# Mutations of a minibinder against a Bradyrhizobium MarR family transcriptional regulator

Target sequence: MSKSASAGAQRDAAKQESEIGLGELENHLGYFLRRLQHWVFRDANAALAAVDLDVILYSILETIAANPGTTQIAVAGALGIERARMVALLDGLQDAGLIVRARSEQDRRAHALGLTPRGRIILKKANALVAAHEKRVARRLGVDNYRRALAALSQFETG

Starting 64-residue binder: SDEDEEEDEAERERVKEALLREFDELAARHPGDEALLDRFLDEFAATMLAGGDAEEFFESFFSQ

All structures and binding outcomes were computational predictions, and none was measured.

## The two binder helices

M48I was predicted to bind worse than its parent, the starting design. Met48, in binder helix 2, lay against target Ala131 and Ala132, whereas isoleucine kept Ala131 and exchanged Ala132 for Lys135. The flexible, unbranched methionine probably fitted this shallow surface better than a β-branched side chain. The parent was retained.

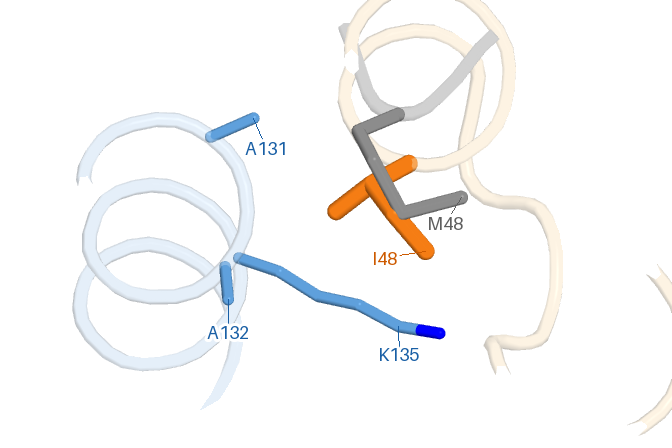
M48I is shown near target Ala131, Ala132 and Lys135, with the old side chain gray, the new one orange and target residues blue. These views use one predicted model apiece and draw its polar contacts as dashes; the text follows the consensus of the predictions, so the two can differ.

With L20K and L41M, predicted binding weakened greatly. Leu20 in binder helix 1 had rested on target Lys125, and Leu41 in helix 2 on Lys124 and Lys125, but the variant could not be placed reliably on the target. Lysine stems offer a nonpolar surface that suits leucine, and an added positive charge may have been repelled there. The effects of the two mutations could not be separated, and neither was kept.

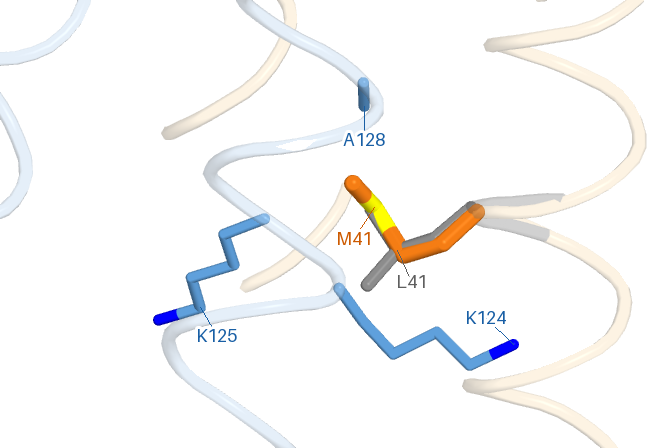
L41M is shown near target Lys124, Lys125 and Ala128, with the variant overlaid on the parent's pose.

Applied together, E5D and T47S were predicted to benefit binding. Glu5, early in binder helix 1, formed salt bridges with target Arg42 and Arg140, and the shorter aspartate kept only the one with Arg140. Position 47 in helix 2 made no consistent target contact as either threonine or serine. The contacts did not explain the gain, and neither mutation could be credited alone. This variant became the parent.

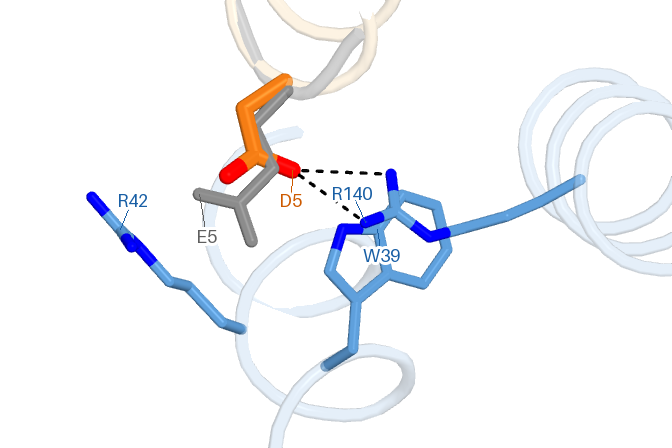
E5D is shown near target Trp39, Arg42 and Arg140.

L19K appeared highly unfavorable to modelled binding. Leu19 in binder helix 1 had covered target Ala128 and Leu129, and the lysine variant had no dependable binding pose. Burying a charge against this hydrophobic patch would carry a desolvation cost, a likely reason for the loss. Leucine was retained.

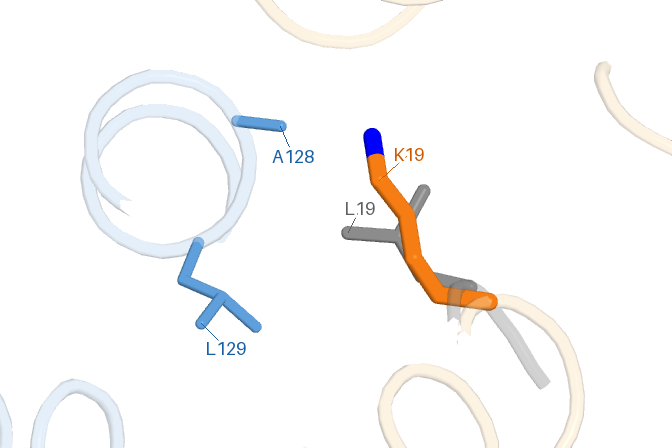
L19K is shown near target Ala128 and Leu129, with the variant overlaid on the parent's pose.

For D38H, the prediction was much weaker binding than the parent's. Asp38 in binder helix 2 only grazed target Lys124, yet its replacement left the complex poorly defined. So slight a contact did not account for the result, although the negative charge may have complemented this basic stretch of the target. The mutation was dropped.

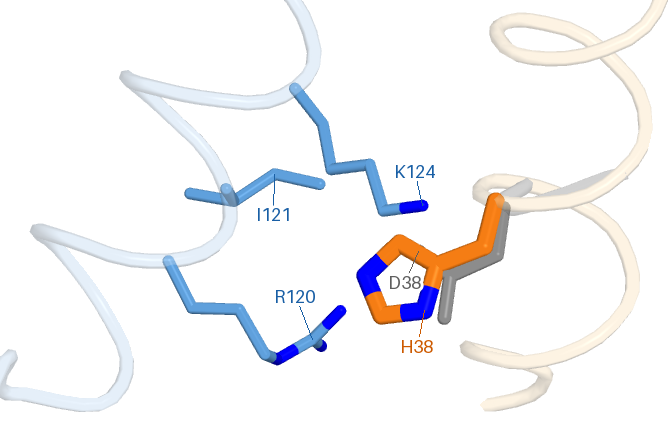
D38H is shown near target Arg120, Ile121 and Lys124, with the variant overlaid on the parent's pose.

R12M with M48D was predicted to be far worse. Arg12 in binder helix 1 had formed a salt bridge with target Asp43 while lying along Ala46, Ala47 and Arg136, and binder Met48 had covered target Ala131 and Ala132. No reliable pose emerged for the variant. Either removing the ion pair or placing a carboxylate on the alanines could have been responsible, and the parent stood.

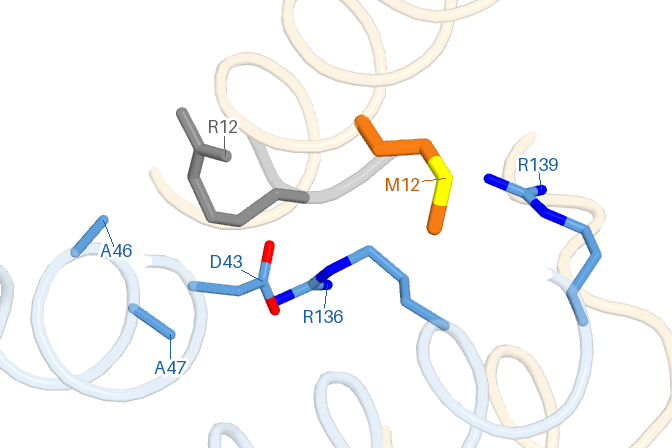
R12M is shown near target Asp43, Ala46, Ala47, Arg136 and Arg139.

## The binder's acidic N-terminus and the end of helix 2

With D8L, computed binding fell sharply. Binder Asp8 sat against target Trp39 and formed salt bridges with both Arg139 and Arg140, whereas the leucine variant found no convincing position. Leucine could in principle pack on tryptophan but cannot pair with arginine, which suggested that charge mattered most here. Aspartate was retained.

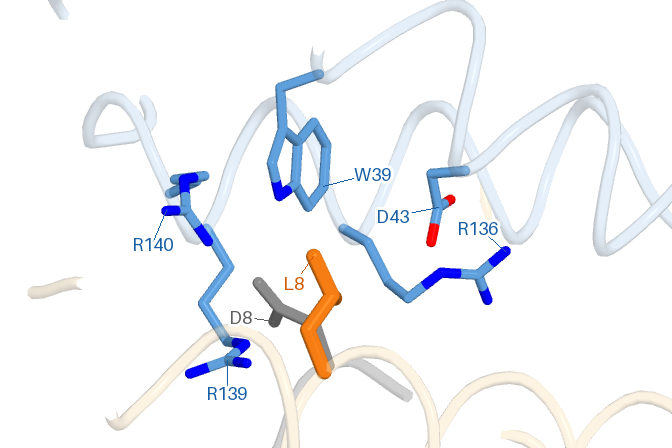
D8L is shown near target Trp39, Arg139 and Arg140, with the variant overlaid on the parent's pose.

In the same parent, D4E and G51K were predicted to be strongly detrimental. Binder Asp4 made only marginal contact with target Arg140, as did Gly51, in the loop after helix 2, with target Lys135. The variant's binding mode was uncertain. D4E preserved charge, while G51K brought a positive charge near Lys135 and may have strained the loop, but neither was tested alone. Both were discarded.

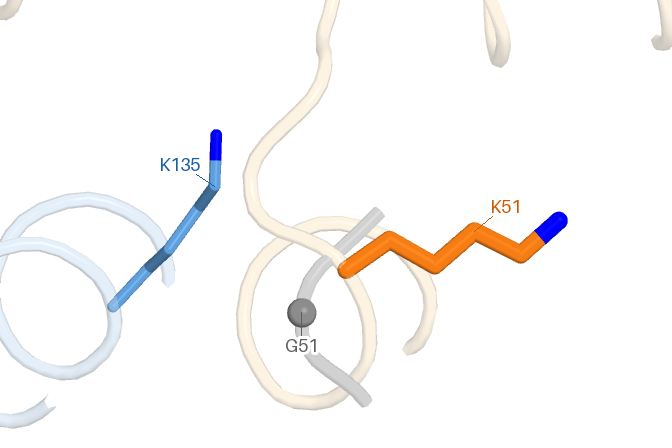
G51K is shown near target Lys135, with the variant overlaid on the parent's pose.

## Packing along the target helices

A45W proved very unfavorable in the predictions. Ala45 in binder helix 2 lightly touched target Asn127, Ala128 and Ala131, while tryptophan met Ala132 instead and the binder shifted. Binder Phe23 and Glu34 gained contacts with target Lys124 and Arg120, respectively. However, binder Asp5 and Asp8 lost their salt bridges to target Arg140, and Glu11 lost its bridge to Arg139. Binder Arg12 also moved close to the like-charged target Arg139. The indole was probably too large for the space between the helices, and alanine was retained.

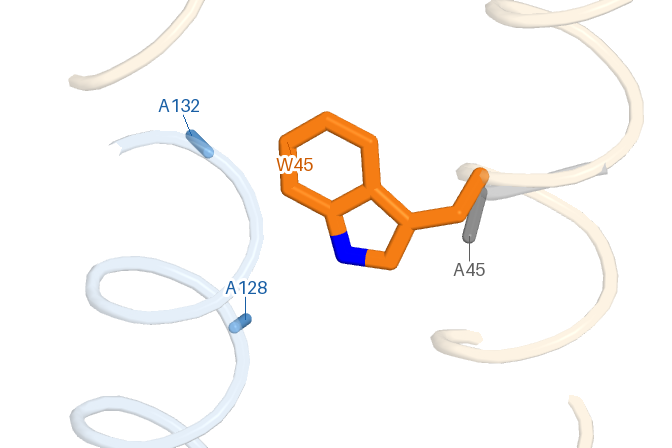
A45W is shown near target Ala128 and Ala132, with the parent binder overlaid on the variant's pose.

For K16A, predicted binding was greatly improved over the parent's. Lys16 in binder helix 1 had lain against target Ala47, Ala50 and Leu129, and alanine only brushed the latter two. Elsewhere, binder Leu20 gained contact with target Val51, and binder Asp38 settled against target Lys124. Removing a long, charged side chain from a nonpolar patch may have let the helices seat more closely. This variant became the parent.

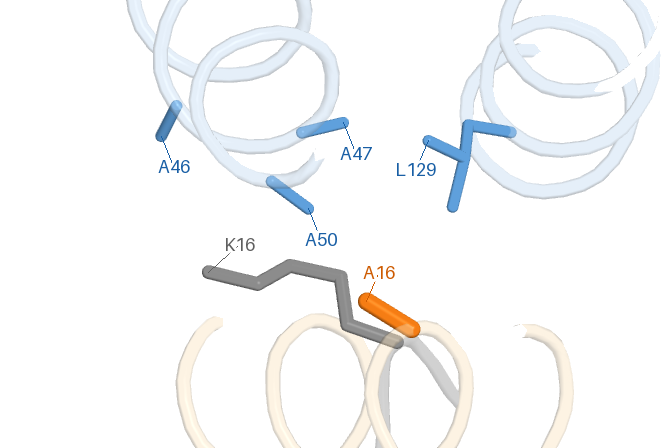
K16A is shown near target Ala46, Ala47, Ala50 and Leu129.

D5N with F44L was predicted to be worse. At binder position 5, the salt bridge to target Arg140 gave way to hydrogen bonds with Trp39 and Arg140. In helix 2, Leu44 contacted target Ala128 as Phe44 had, and binder Ala45 now also packed there, but binder Leu20 lost target Val51 and Lys125. The lost charge, the altered packing or both may have contributed. Neither mutation was carried forward.

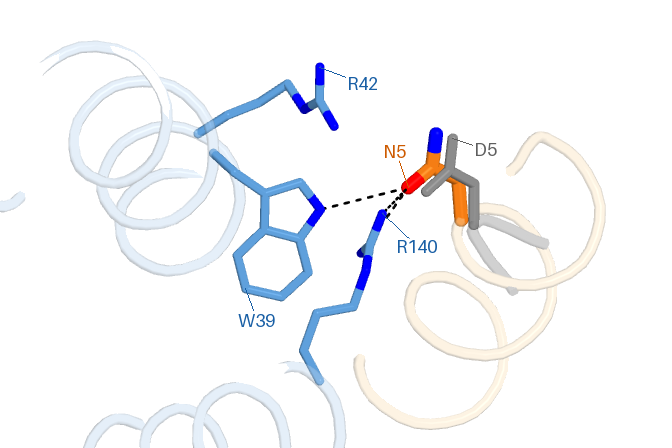
D5N is shown near target Trp39, Arg42 and Arg140.

## Binder position 12 and accompanying sites

With R12K and L41A, predicted binding weakened markedly, and no trustworthy pose remained. Lysine kept the charge of binder Arg12 but lacked the reach and hydrogen-bonding geometry that arginine presented to target Asp43. Alanine removed most of the side chain with which binder Leu41 had covered target Lys124 and Lys125. Either change could have mattered, and the parent was retained.

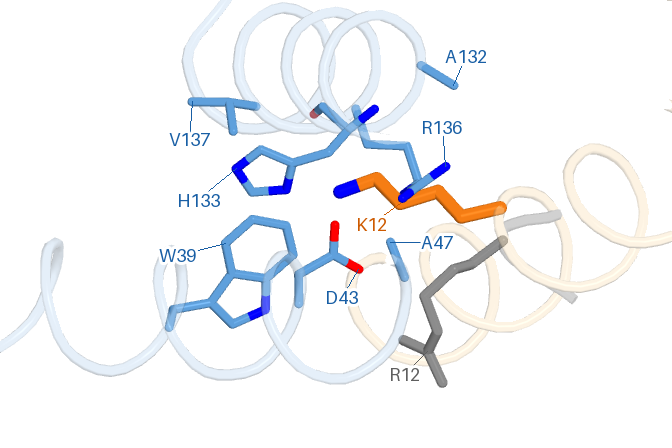
R12K is shown near target Asp43, Ala47 and Arg136, with the variant overlaid on the parent's pose.

Applied to this parent, R12Y and L49Q were predicted to be highly detrimental. Binder Tyr12 touched only target Arg136, giving up the Asp43 salt bridge and the contacts with Ala46 and Ala47. Leu49 in binder helix 2 had leaned on target Ala131 and Glu134, whereas the polar glutamine scarcely reached Ala131. Both sites thus lost contact, and the variant was set aside.

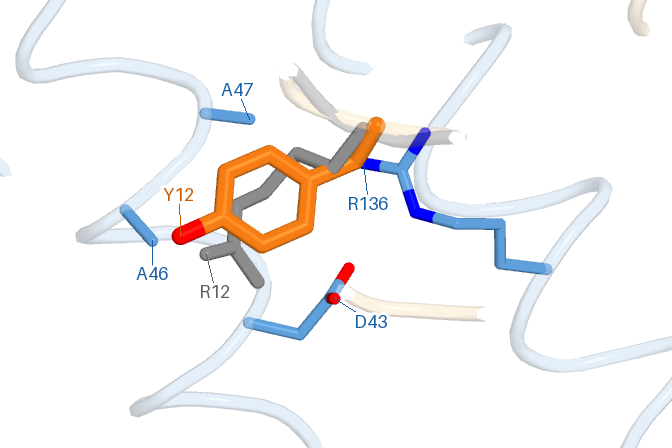
R12Y is shown near target Asp43, Ala46, Ala47 and Arg136.

R12W with D38Y also appeared strongly unfavorable to modelled binding. Binder Trp12 spread over target Ala46, Ala47, Leu129, Ala132, His133 and Arg136 but could not form the Asp43 salt bridge. Binder Asp38, which in this parent paired with target Arg120, became a tyrosine lying on Ile121 and Lys124. Binder Asp42 gained packing on target Lys124, while binder Glu34 lost its bridge to target Arg120 and binder Leu20 left target Val51. The broader aromatic contact apparently did not compensate for the lost ion pairs, and neither mutation was kept.

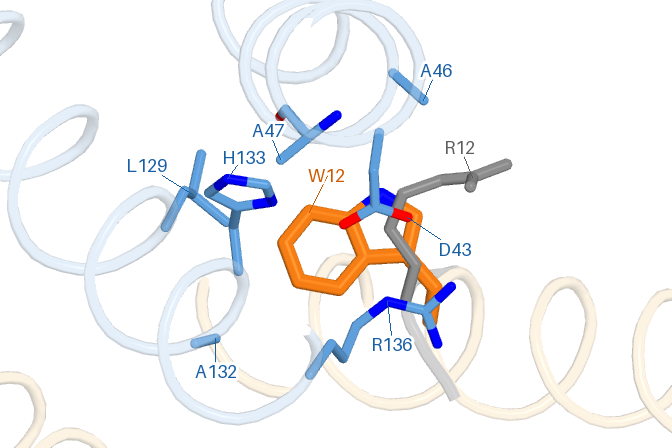
R12W is shown near target Asp43, Ala46, Ala47, Leu129, Ala132, His133 and Arg136.

For R12Y with F44L, the prediction was far weaker binding. Binder Tyr12 preserved the packing on target Ala46, Ala47 and Arg136, without the Asp43 salt bridge. Binder Leu44 stayed on target Ala128, joined by binder Ala45, and binder Leu20 lost target Val51 and Lys125. The same rearrangement had accompanied F44L earlier, suggesting that phenylalanine helped to position the binder's helices. The parent was unchanged.

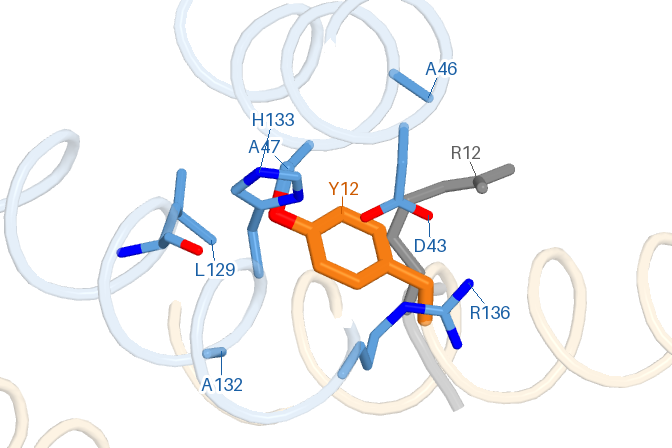
R12Y is shown near target Asp43, Ala46, Ala47 and Arg136.

R12Y alone was predicted to be far worse. The binder's tyrosine contacted target Asp43, Ala47, Ala132, His133 and Arg136 and formed a hydrogen bond to the His133 backbone, but it could not replace arginine's ion pair with Asp43. This substitution was therefore sufficient for a large predicted loss, probably because the site needed a charged partner more than added surface. Arginine was retained.

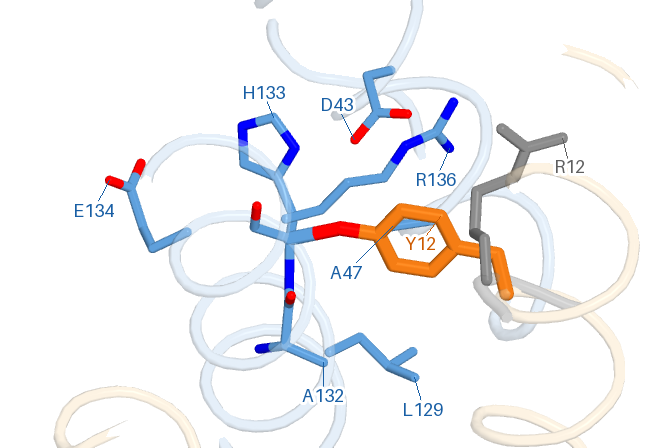
R12Y is shown near target Asp43, Ala47, Ala132, His133 and Arg136.

## The complete interface

The best design carried E5D, K16A and T47S. It was predicted to bind far better than the starting design, and its interface was modelled with confidence.

Final sequence: SDEDDEEDEAERERVAEALLREFDELAARHPGDEALLDRFLDEFAASMLAGGDAEEFFESFFSQ

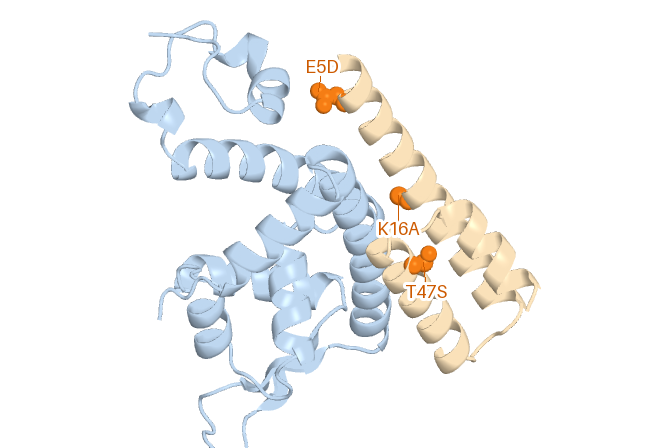
The whole final complex is shown with the target pale blue, the binder pale orange and the side chains that differ from the start as orange spheres.

The predictions favored a hydrophobic center flanked by complementary charges. In the center, binder Leu19, Leu20, Phe23, Leu41, Phe44, Met48 and Leu49 covered target Ala50, Val51, Ile121, Ala128, Leu129, Ala131, Ala132 and the stems of Lys124 and Lys125. Alanine was preferred to lysine at binder position 16 and to tryptophan at 45, and methionine to isoleucine at 48.

On one flank, binder Asp5, Asp8 and Glu11 paired with target Arg139 and Arg140, and binder Arg12 with target Asp43. On the other, binder Glu34, Asp38 and Asp42 paired with target Arg120 and Lys124. The backbone of binder Gly52 also formed a hydrogen bond with target Lys135.

The predictions argued against placing charge on the nonpolar center, adding bulk at binder position 45, and removing the carboxylates at 8 or 38. Every variant lacking Arg12 fared much worse, although only tyrosine was tested alone. Overall, they favored a close fit and intact salt bridges over larger side chains that merely touched more of the target.